Mutating a nanobody against a peptidase M12B domain-containing protein

The target sequence, from a gammaproteobacterial peptidase M12B domain-containing protein: MSVSRKCFLCFILILWNNFSYAEVISYPNCERSESLKTPIQLYLSEKVLATRTKDAVHQILNKWVNYSNVVLRNSCVPIERYLSKVEFLDDIDETWFQSLSAAKVLLTLSLGYEPPELNNRSIPSFVGVVFDSYKASFGGSNCGLSSDSGNFFFAALDCADFVMEHEIGHLSGAHHDHESILSSHSTLNAFEQTTYPRIKSFAYGWRCGNYGTVMSFAPQKIPAYSSPELFVGDLACGDQRLGDNARVMRTYALKHMRKFD

The starting nanobody: EVQLAESGGGLVEPGGSLRLSCAASGRIFDIEFMGWGRQAPGKQRELVATIDDDGDTEYVDSVKGRFTISRDNAKNTVYLQMNSLKPEDTAVYYCNAVEITVSSVIEDSWGQGTQVTVSS

In silico complex, binder last:
């Protein structure tokens, strides 16, 4: 029995293809002269202080804001986020994490007034409730949640730095990658008809190999929104018609920057 | 490139009405907003009304309640219904389209304008 020369070539190709090399991420290139400033108010359960100092909590929250601003810059989105308030409230119960609608009422009672962001999406600012752990969420598996009405969200301190920007992305009109949506809906059209009937055809995240954009559930997160100008190597991490959350976020910024006085 | 064609301007008495039309053609997929600006003699052009593809509208305070912007997405046409016209509404009215393209972040396109004159 003789070994074929075709088998030798297969071994050479397999070995060459197994060499790992660093993936190059190419971000959109743009010039910018001004940014929409978006304040964020965070109200924290005091349970976050059971195992952390206030300084450690503030360091985590600063990392969240820094990550948001990296995502926005990498995506050519003219938005800059900042924390306008960080307040610890002793009456935030971790079970608030199970219902956004209940938490709106309870936060209003705790504060003695209603922040306008809770029920008004036209205000370019956001209100979040921050919990100690994702384990308090409904089903024990959610790092964040976004309200269907208003600019209100949840986040957990024991989750990754991208979670806050991901939730604000939802509040701004950005949505998940197609693969994640199709895991719970038969078609994108079925998702759109039942959940978001006014969703733009391009308002979706993107998976590009083992990487994915901030709105995707890919294993390795790119600190950017989906865009036809975003690449990992030669793989596009978006599409002009089907996956351009960066365009969604730029439109959000433009809408608020061009408002009349 | 986007091309904008305005029509419907003219001369009208105070309290009268006009309806402006603007048809967009060319590279229209990337249009995010359409709207109207106006320029009175010796003044800078100002935005008057905008509408996005969801139908959300914005108006400058001086026209709110008197002007109505609408959009026919099938025709890529935007309309400005102007009621209760005042001499201060006299201006050249320009159609506006705002687009975001793959190669640029934001681009404004303006039409050539249509004259509206409200004589006292």
């Amino acid at each position: 029995m003789s070994v074929s020369r075709k088998c030798f070539l297969c071994f050479i190709l397999i070995l060459w293809n197994n060499f790992s090399y660093a993936e190059v991420i190419s971000y959109p290139n743009c010039e910018r002269s001004e940014s929409l400033k978006t304040p964020i108010q965070l109200y924290l359960s005091e349970k976050v202080l059971a195992t952390r100092t206030k300084d450690a909590v503030h360091q985590i929250l600063n990392k969240w804001v820094n990550y948001s601003n990296v995502v926005l810059r990498n995506s050519c989105v003219p938005i800059e986020r900042y924390l306008s308030k960080v307040e610890f409230l002793d009456d935030i119960d971790e079970t608030w994490f199970q219902s956004l609608s209940a938490a709106k009422v309870l936060l209003t009672l705790s504060l003695g007034y209603e922040p306008p962001e809770l029920n008004n999406r036209s205000i370019p600012s956001f209100v979040g409730v921050v919990f100690d752990s994702y384990k308090a969420s409904f089903g024990g598996s959610n790092c964040g949640l976004s309200s269907d009405s208003g600019n209100f969200f949840f986040a957990a301190l024991d989750c990754a730095d991208f979670v806050m920007e991901h939730e604000i992305g939802h509040l701004s009109g950005a949505h998940h990658d197609h693969e994640s949506i199709l895991s719970s809906h038969s078609t994108l059209n079925a998702f759109e008809q039942t959940t978001y009937p006014r969703i733009k055809s391009f308002a979706y995240g993107w998976r590009c190999g083992n990487y994915g954009t901030v709105m995707s559930f890919a294993p390795q997160k790119i600190p950017a929104y989906s865009s036809p100008e975003l690449f990992v190597g030669d793989l596009a991490c978006g599409d002009q018609r089907l996956g351009d959350n960066a365009r969604v976020m730029r439109t959000y910024a433009l809408k608020h920057m061009r408002k009349f006085d | 490139e986007v091309q904008l064609a305005e029509s419907g301007g003219g001369l009208v008495e105070p309290g009268g009405s006009l309806r402006l039309s603007c048809a967009a053609s060319g590279r229209i997929f990337d249009i995010e907003f359409m709207g109207w600006g106006r320029q009175a003699p010796g003044k800078q052009r100002e935005l008057v009304a905008t509408i996005d593809d969801d139908g959300d509208t914005e108006y400058v305070d001086s026209v709110k309640g008197r002007f109505t912007i609408s959009r026919d997405n099938a025709k890529n046409t935007v309309y400005l219904q102007m009621n209760s016209l005042k001499p201060e509404d006299t201006a050249v009215y320009y159609c506006n389209a705002v687009e975001i393209t793959v190669s640029s972040v934001i681009e404004d396109s303006w039409g050539q304008g249509t004259q509206v004159t409200v004589s006292s």

Numbering is sequential along each chain, with no antibody scheme. The site centres on a helical stretch of the target, where Thr251 and Leu254 lie among the positively charged Arg247, Arg250, Lys255 and Arg258. Target loops add Lys200, Glu229 and Phe260. All structures and binding outcomes here are computed predictions, not measurements.

Each step mutates the working design, meaning the best so far.

1. Ser103, in the binder's CDR3 loop, has no steady target contact. What does S103D do to predicted affinity? Result: It leaves it about unchanged, and the mutation is not kept. Asp103 rests against target Cys30, but losses elsewhere, including the salt bridge from binder Asp53 to target Lys200, may offset that gain.

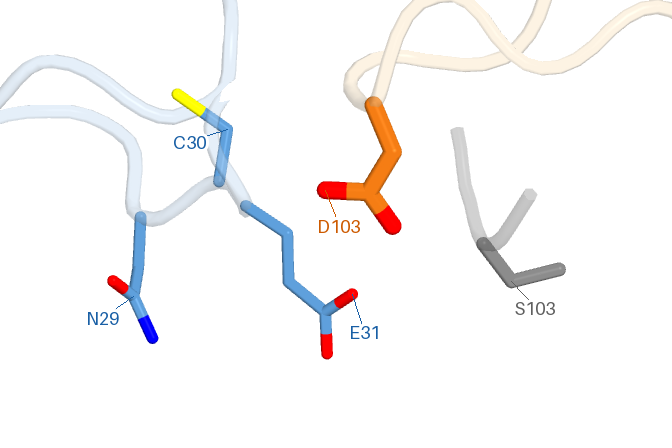
S103D near target Asn29, Cys30 and Glu31, with the old binder laid onto the new pose (old side chain gray, new orange, target residues blue). Throughout, dashed lines are the polar contacts of just the one model drawn; the description keeps to bonds found in a majority of the models.

2. In CDR3, Ile100 lies against target Arg250 and Thr251, Val102 meets target Glu229, and Ser103 has no regular partner. What affinity change is expected for I100M/V102S/S103A? Result: An increase, and this becomes the working design. Met100 lies against target Arg247 and Arg250, while Ser102 makes little contact. Ala103 touches target Cys76, and its backbone hydrogen-bonds to target Glu229. The loop may sit better overall, but no single mutation can take the credit.

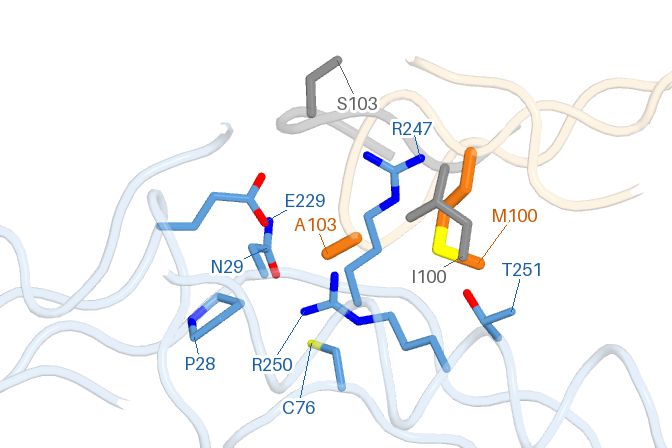
I100M/S103A with target Cys76, Glu229, Arg247, Arg250 and Thr251.

3. Asp53 in CDR2 now only grazes target Lys200. In which direction is D53E predicted to shift affinity? Result: Sharply downward, so Asp53 stays. The model cannot place this variant with confidence. Since the charge is preserved, the extra length may be at fault.

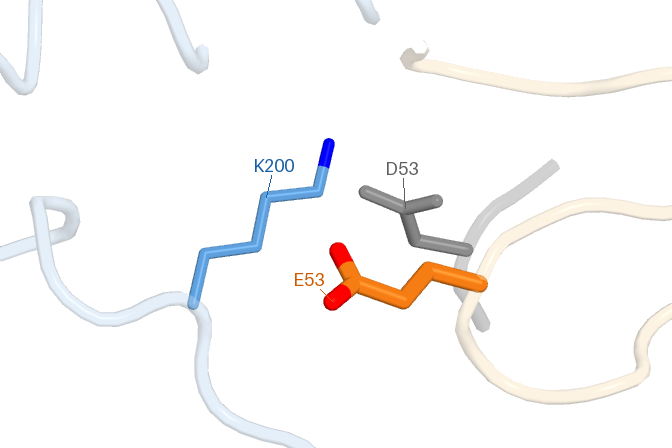
D53E beside target Lys200.

4. Phe29 in CDR1 contacts target Phe202 and Arg241, and its backbone hydrogen-bonds to target Arg247. Is predicted binding enhanced by F29Q? Result: No, it is diminished, and Phe29 is retained. Gln29 only brushes Arg247, and binder Ala103 loses its hydrogen bond, although binder Asp53 regains its salt bridge. A polar amide probably cannot replace the ring's broad packing surface.

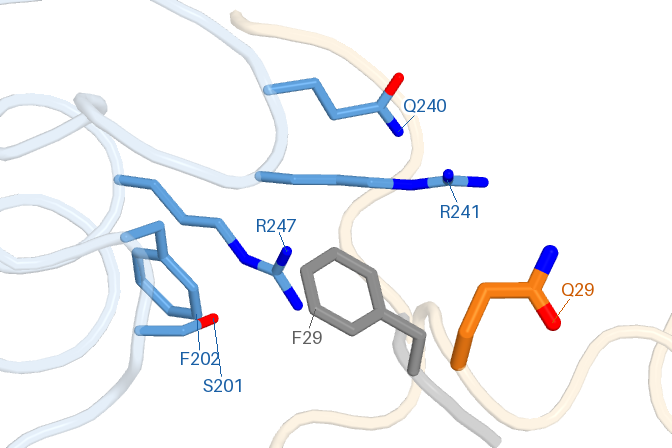
F29Q with target Phe202, Arg241 and Arg247.

5. In CDR2, Asp54 makes a backbone hydrogen bond to target Arg198, and Tyr59 skims target Phe260. Ala103 in CDR3 contacts target Cys76 and Glu229. Is D54G/Y59D/A103R expected to bind worse? Result: Yes, far worse, and all three are dropped. No reliable pose emerges. Arginine might crowd the space alanine occupies, but the mutations' effects cannot be separated.

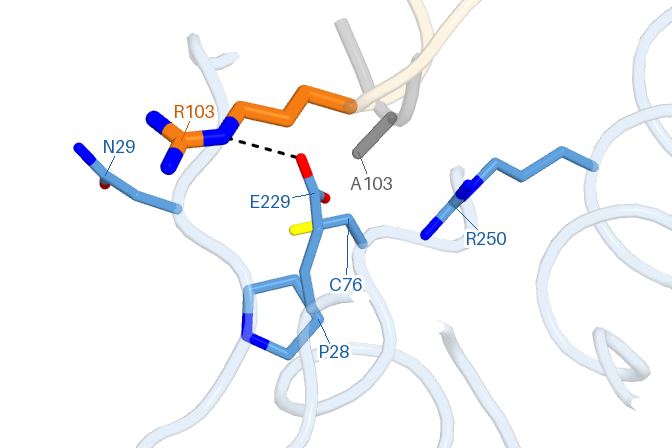
A103R with target Cys76, Glu229 and Arg250.

6. Binder Asp54 and Tyr59 keep those contacts, and Asp56, also in CDR2, forms a salt bridge with target Lys255. What does D54Y/D56F/Y59F do to modelled affinity? Result: It lowers it greatly, and the working design stands. The variant's placement is uncertain. Trading two acids for aromatic rings plausibly suits this positive patch poorly, though no one mutation is isolated.

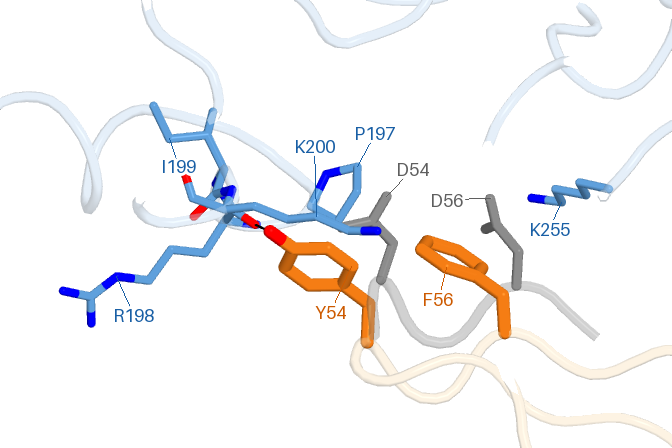
D54Y/D56F with target Arg198, Lys200 and Lys255.

7. Ser104 in CDR3 sits against target Cys30. What is the expected affinity change for S104G? Result: An increase, so it is carried forward. The pose shifts, and the Gly104 backbone hydrogen-bonds to target Ser33. Binder Asp53 regains its salt bridge to target Lys200, while binder Phe29 and Glu32 lose their bonds to target Arg247. Glycine's flexibility may allow a loop shape that serine disfavors.

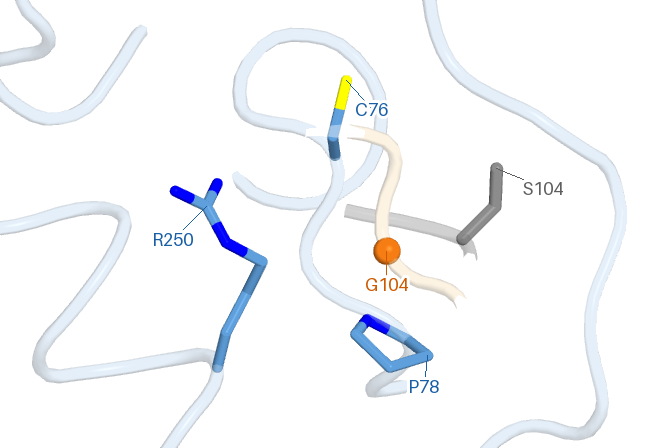
S104G with target Cys76, Pro78 and Arg250, the old binder laid onto the new pose.

8. Val105 in CDR3 leans on target Glu31. Which way does V105K move predicted affinity? Result: Downward, so valine stays. Despite its opposite charge, Lys105 forms no lasting contact with Glu31 or any other target residue. CDR1 recovers its bonds to target Arg247, but binder Val98, Met100 and Thr101 each lose contact with a partner, suggesting that lysine unsettles CDR3.

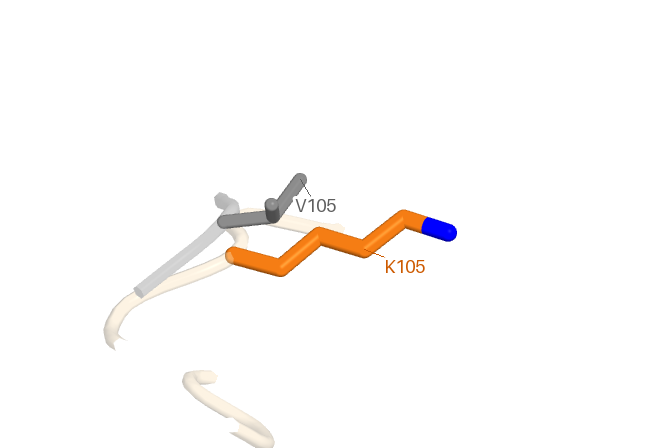
V105K, with the old binder laid onto the new pose and no target residue close enough to draw.

9. Asp54 in CDR2 now forms salt bridges with target Lys200 and Lys255. Does D54K enhance computed binding? Result: No, it greatly diminishes it, and Asp54 remains. The model finds no convincing pose. Repulsion between the new lysine and the target's lysines is the likely cause.

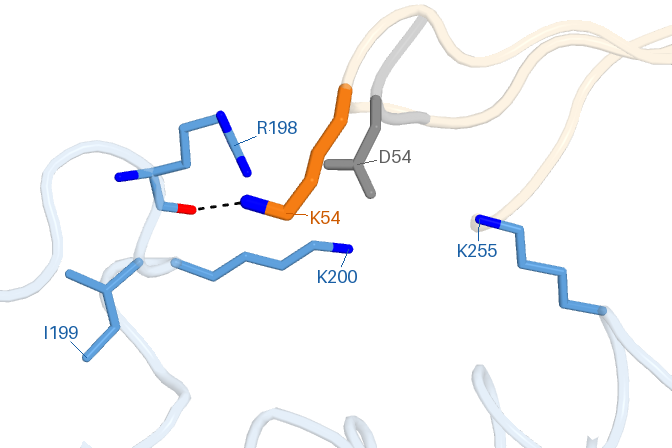
D54K with target Arg198, Lys200 and Lys255.

10. Val98 in CDR3 presses against target Leu254 and Arg258. Is V98A predicted to bind worse? Result: No, better, and it joins the working design. Ala98 hardly reaches either residue, but binder Glu32 recovers its salt bridge to target Arg247. The smaller side chain may let the surrounding interface settle more favorably.

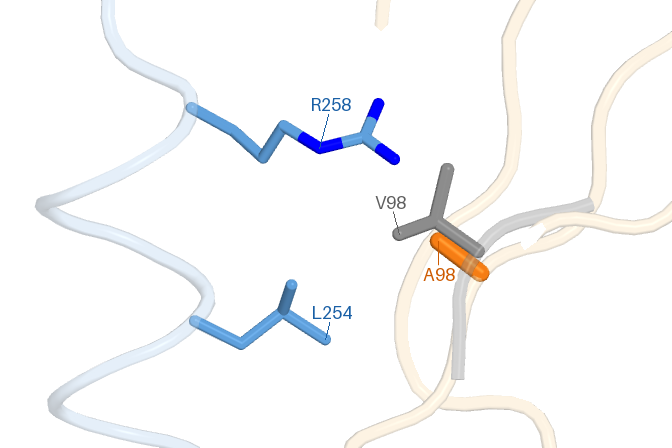
V98A beside target Leu254 and Arg258.

11. Glu32 in CDR1 pairs with target Arg247 and touches target Thr251. Asp56 in CDR2 now lacks a steady partner, while Asp108 in CDR3 pairs with target Arg258. What does E32D/D56M/D108L do to predicted affinity? Result: It lowers it steeply, and the set is discarded. No dependable pose is found. Shortening one salt-bridging acid and removing another could explain this, but their separate effects are unknown.

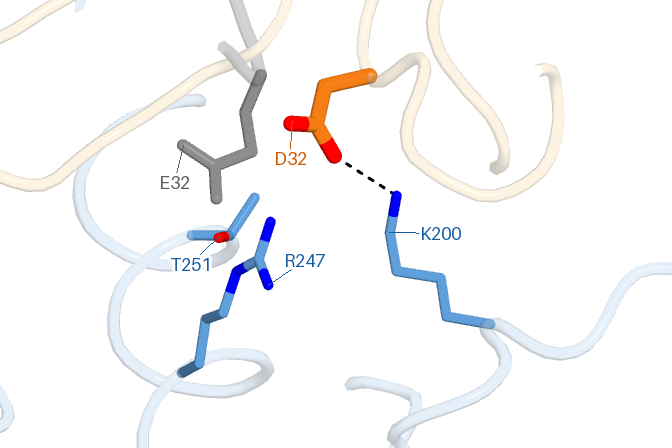
E32D with target Lys200, Arg247 and Thr251.

12. Glu58 in CDR2 rests on target Lys259 and Phe260. What affinity change is expected from E58D? Result: An increase, and the mutation is kept. Asp58 still touches Phe260 and now hydrogen-bonds to its backbone, although binder Glu32 loses its packing against target Thr251. The shorter side chain seems to position its carboxylate well for the new bond.

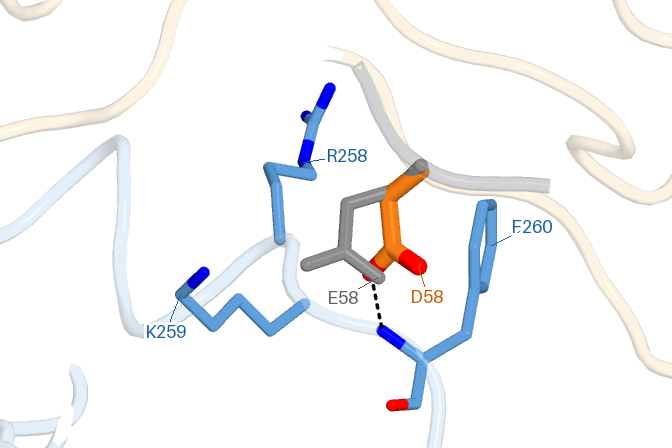
E58D with target Arg258, Lys259 and Phe260.

13. Ile106 in CDR3 nestles against target Leu254 and Met257. In which direction does I106S shift modelled affinity? Result: Downward, so isoleucine stays. Ser106 scarcely reaches Leu254. A small polar side chain probably sacrifices hydrophobic packing that the added CDR1 contacts cannot make up for.

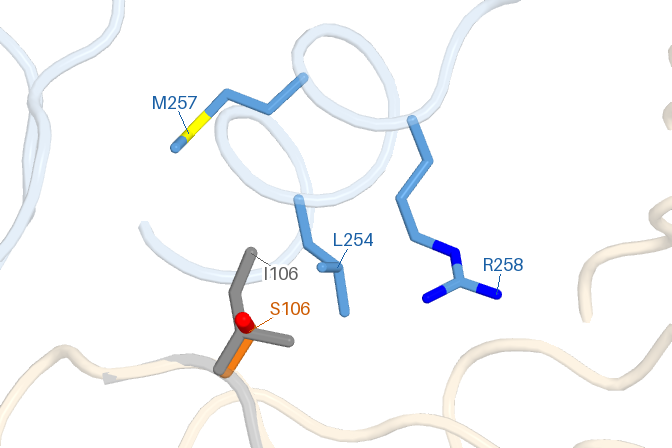
I106S with target Leu254, Met257 and Arg258.

14. Asp56 in CDR2 still has no stable target contact. Is predicted binding enhanced by D56E? Result: No, it is essentially unaltered, and Asp56 is retained. Glu56 finds no partner either, which may explain the tolerance, though binder Glu32 loses its hydrogen bond to target Thr251.

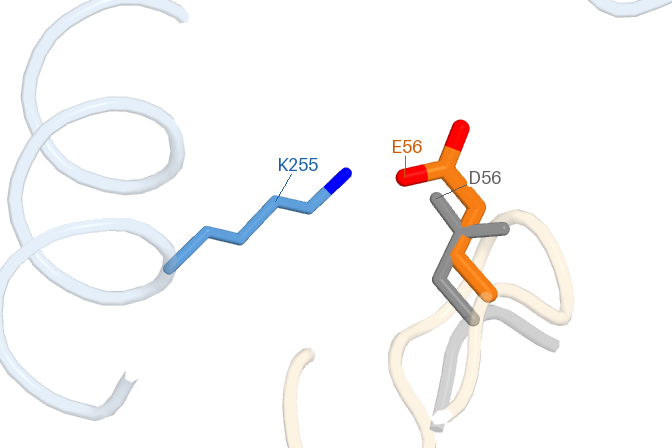
D56E near target Lys255.

15. Asp58 in CDR2 touches target Phe260 and hydrogen-bonds to its backbone. Is D58Y expected to bind worse? Result: Yes, worse, so aspartate stays. Tyr58 lies against target Lys259 and Phe260, as glutamate did, and likewise lacks the hydrogen bond. That bond appears to matter more than the ring's packing or the contacts that binder Phe29 gains.

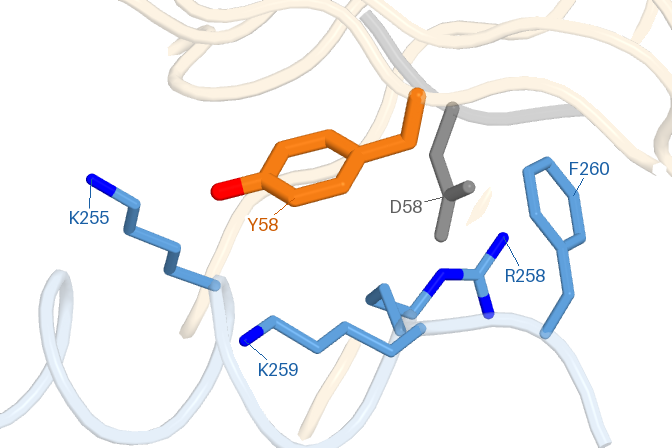
D58Y with target Lys255, Arg258, Lys259 and Phe260.

The best design carries E58D/V98A/I100M/V102S/S103A/S104G. It is predicted to bind far better than the starting nanobody, with a confidently modelled interface.

Its sequence: EVQLAESGGGLVEPGGSLRLSCAASGRIFDIEFMGWGRQAPGKQRELVATIDDDGDTDYVDSVKGRFTISRDNAKNTVYLQMNSLKPEDTAVYYCNAAEMTSAGVIEDSWGQGTQVTVSS

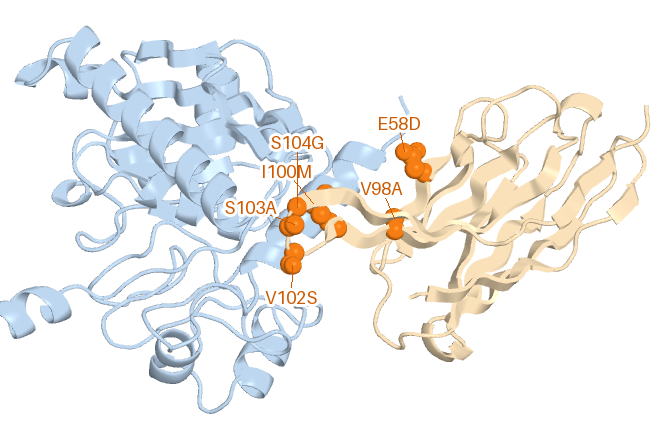
The final complex, with the target pale blue, the binder pale orange and the side chains that differ from the start as orange spheres.

Against this target, the predictions favor acids facing the positive charges: binder Glu32, Asp52, Asp53 and Asp108 pair with target Arg247, Lys255, Lys200 and Arg258, respectively. They also favor binder Asp54 beside this patch and Asp58 at the backbone of target Phe260. Length matters, since aspartate outperforms glutamate at binder positions 53 and 58, while 56 accepts either.

In the favored design, the binder's hydrophobic Phe33, Met100 and Ile106 surround target Leu254, and its Leu47, Thr50 and Val60 meet target Phe260. CDR3 does best with small residues at 98 and 104, and it makes backbone hydrogen bonds through Thr101, Ala103 and Gly104. The predictions argue against lysine at binder positions 54 and 105, tyrosine at 58, polar replacements for Phe29 or Ile106, and removing several acids at once.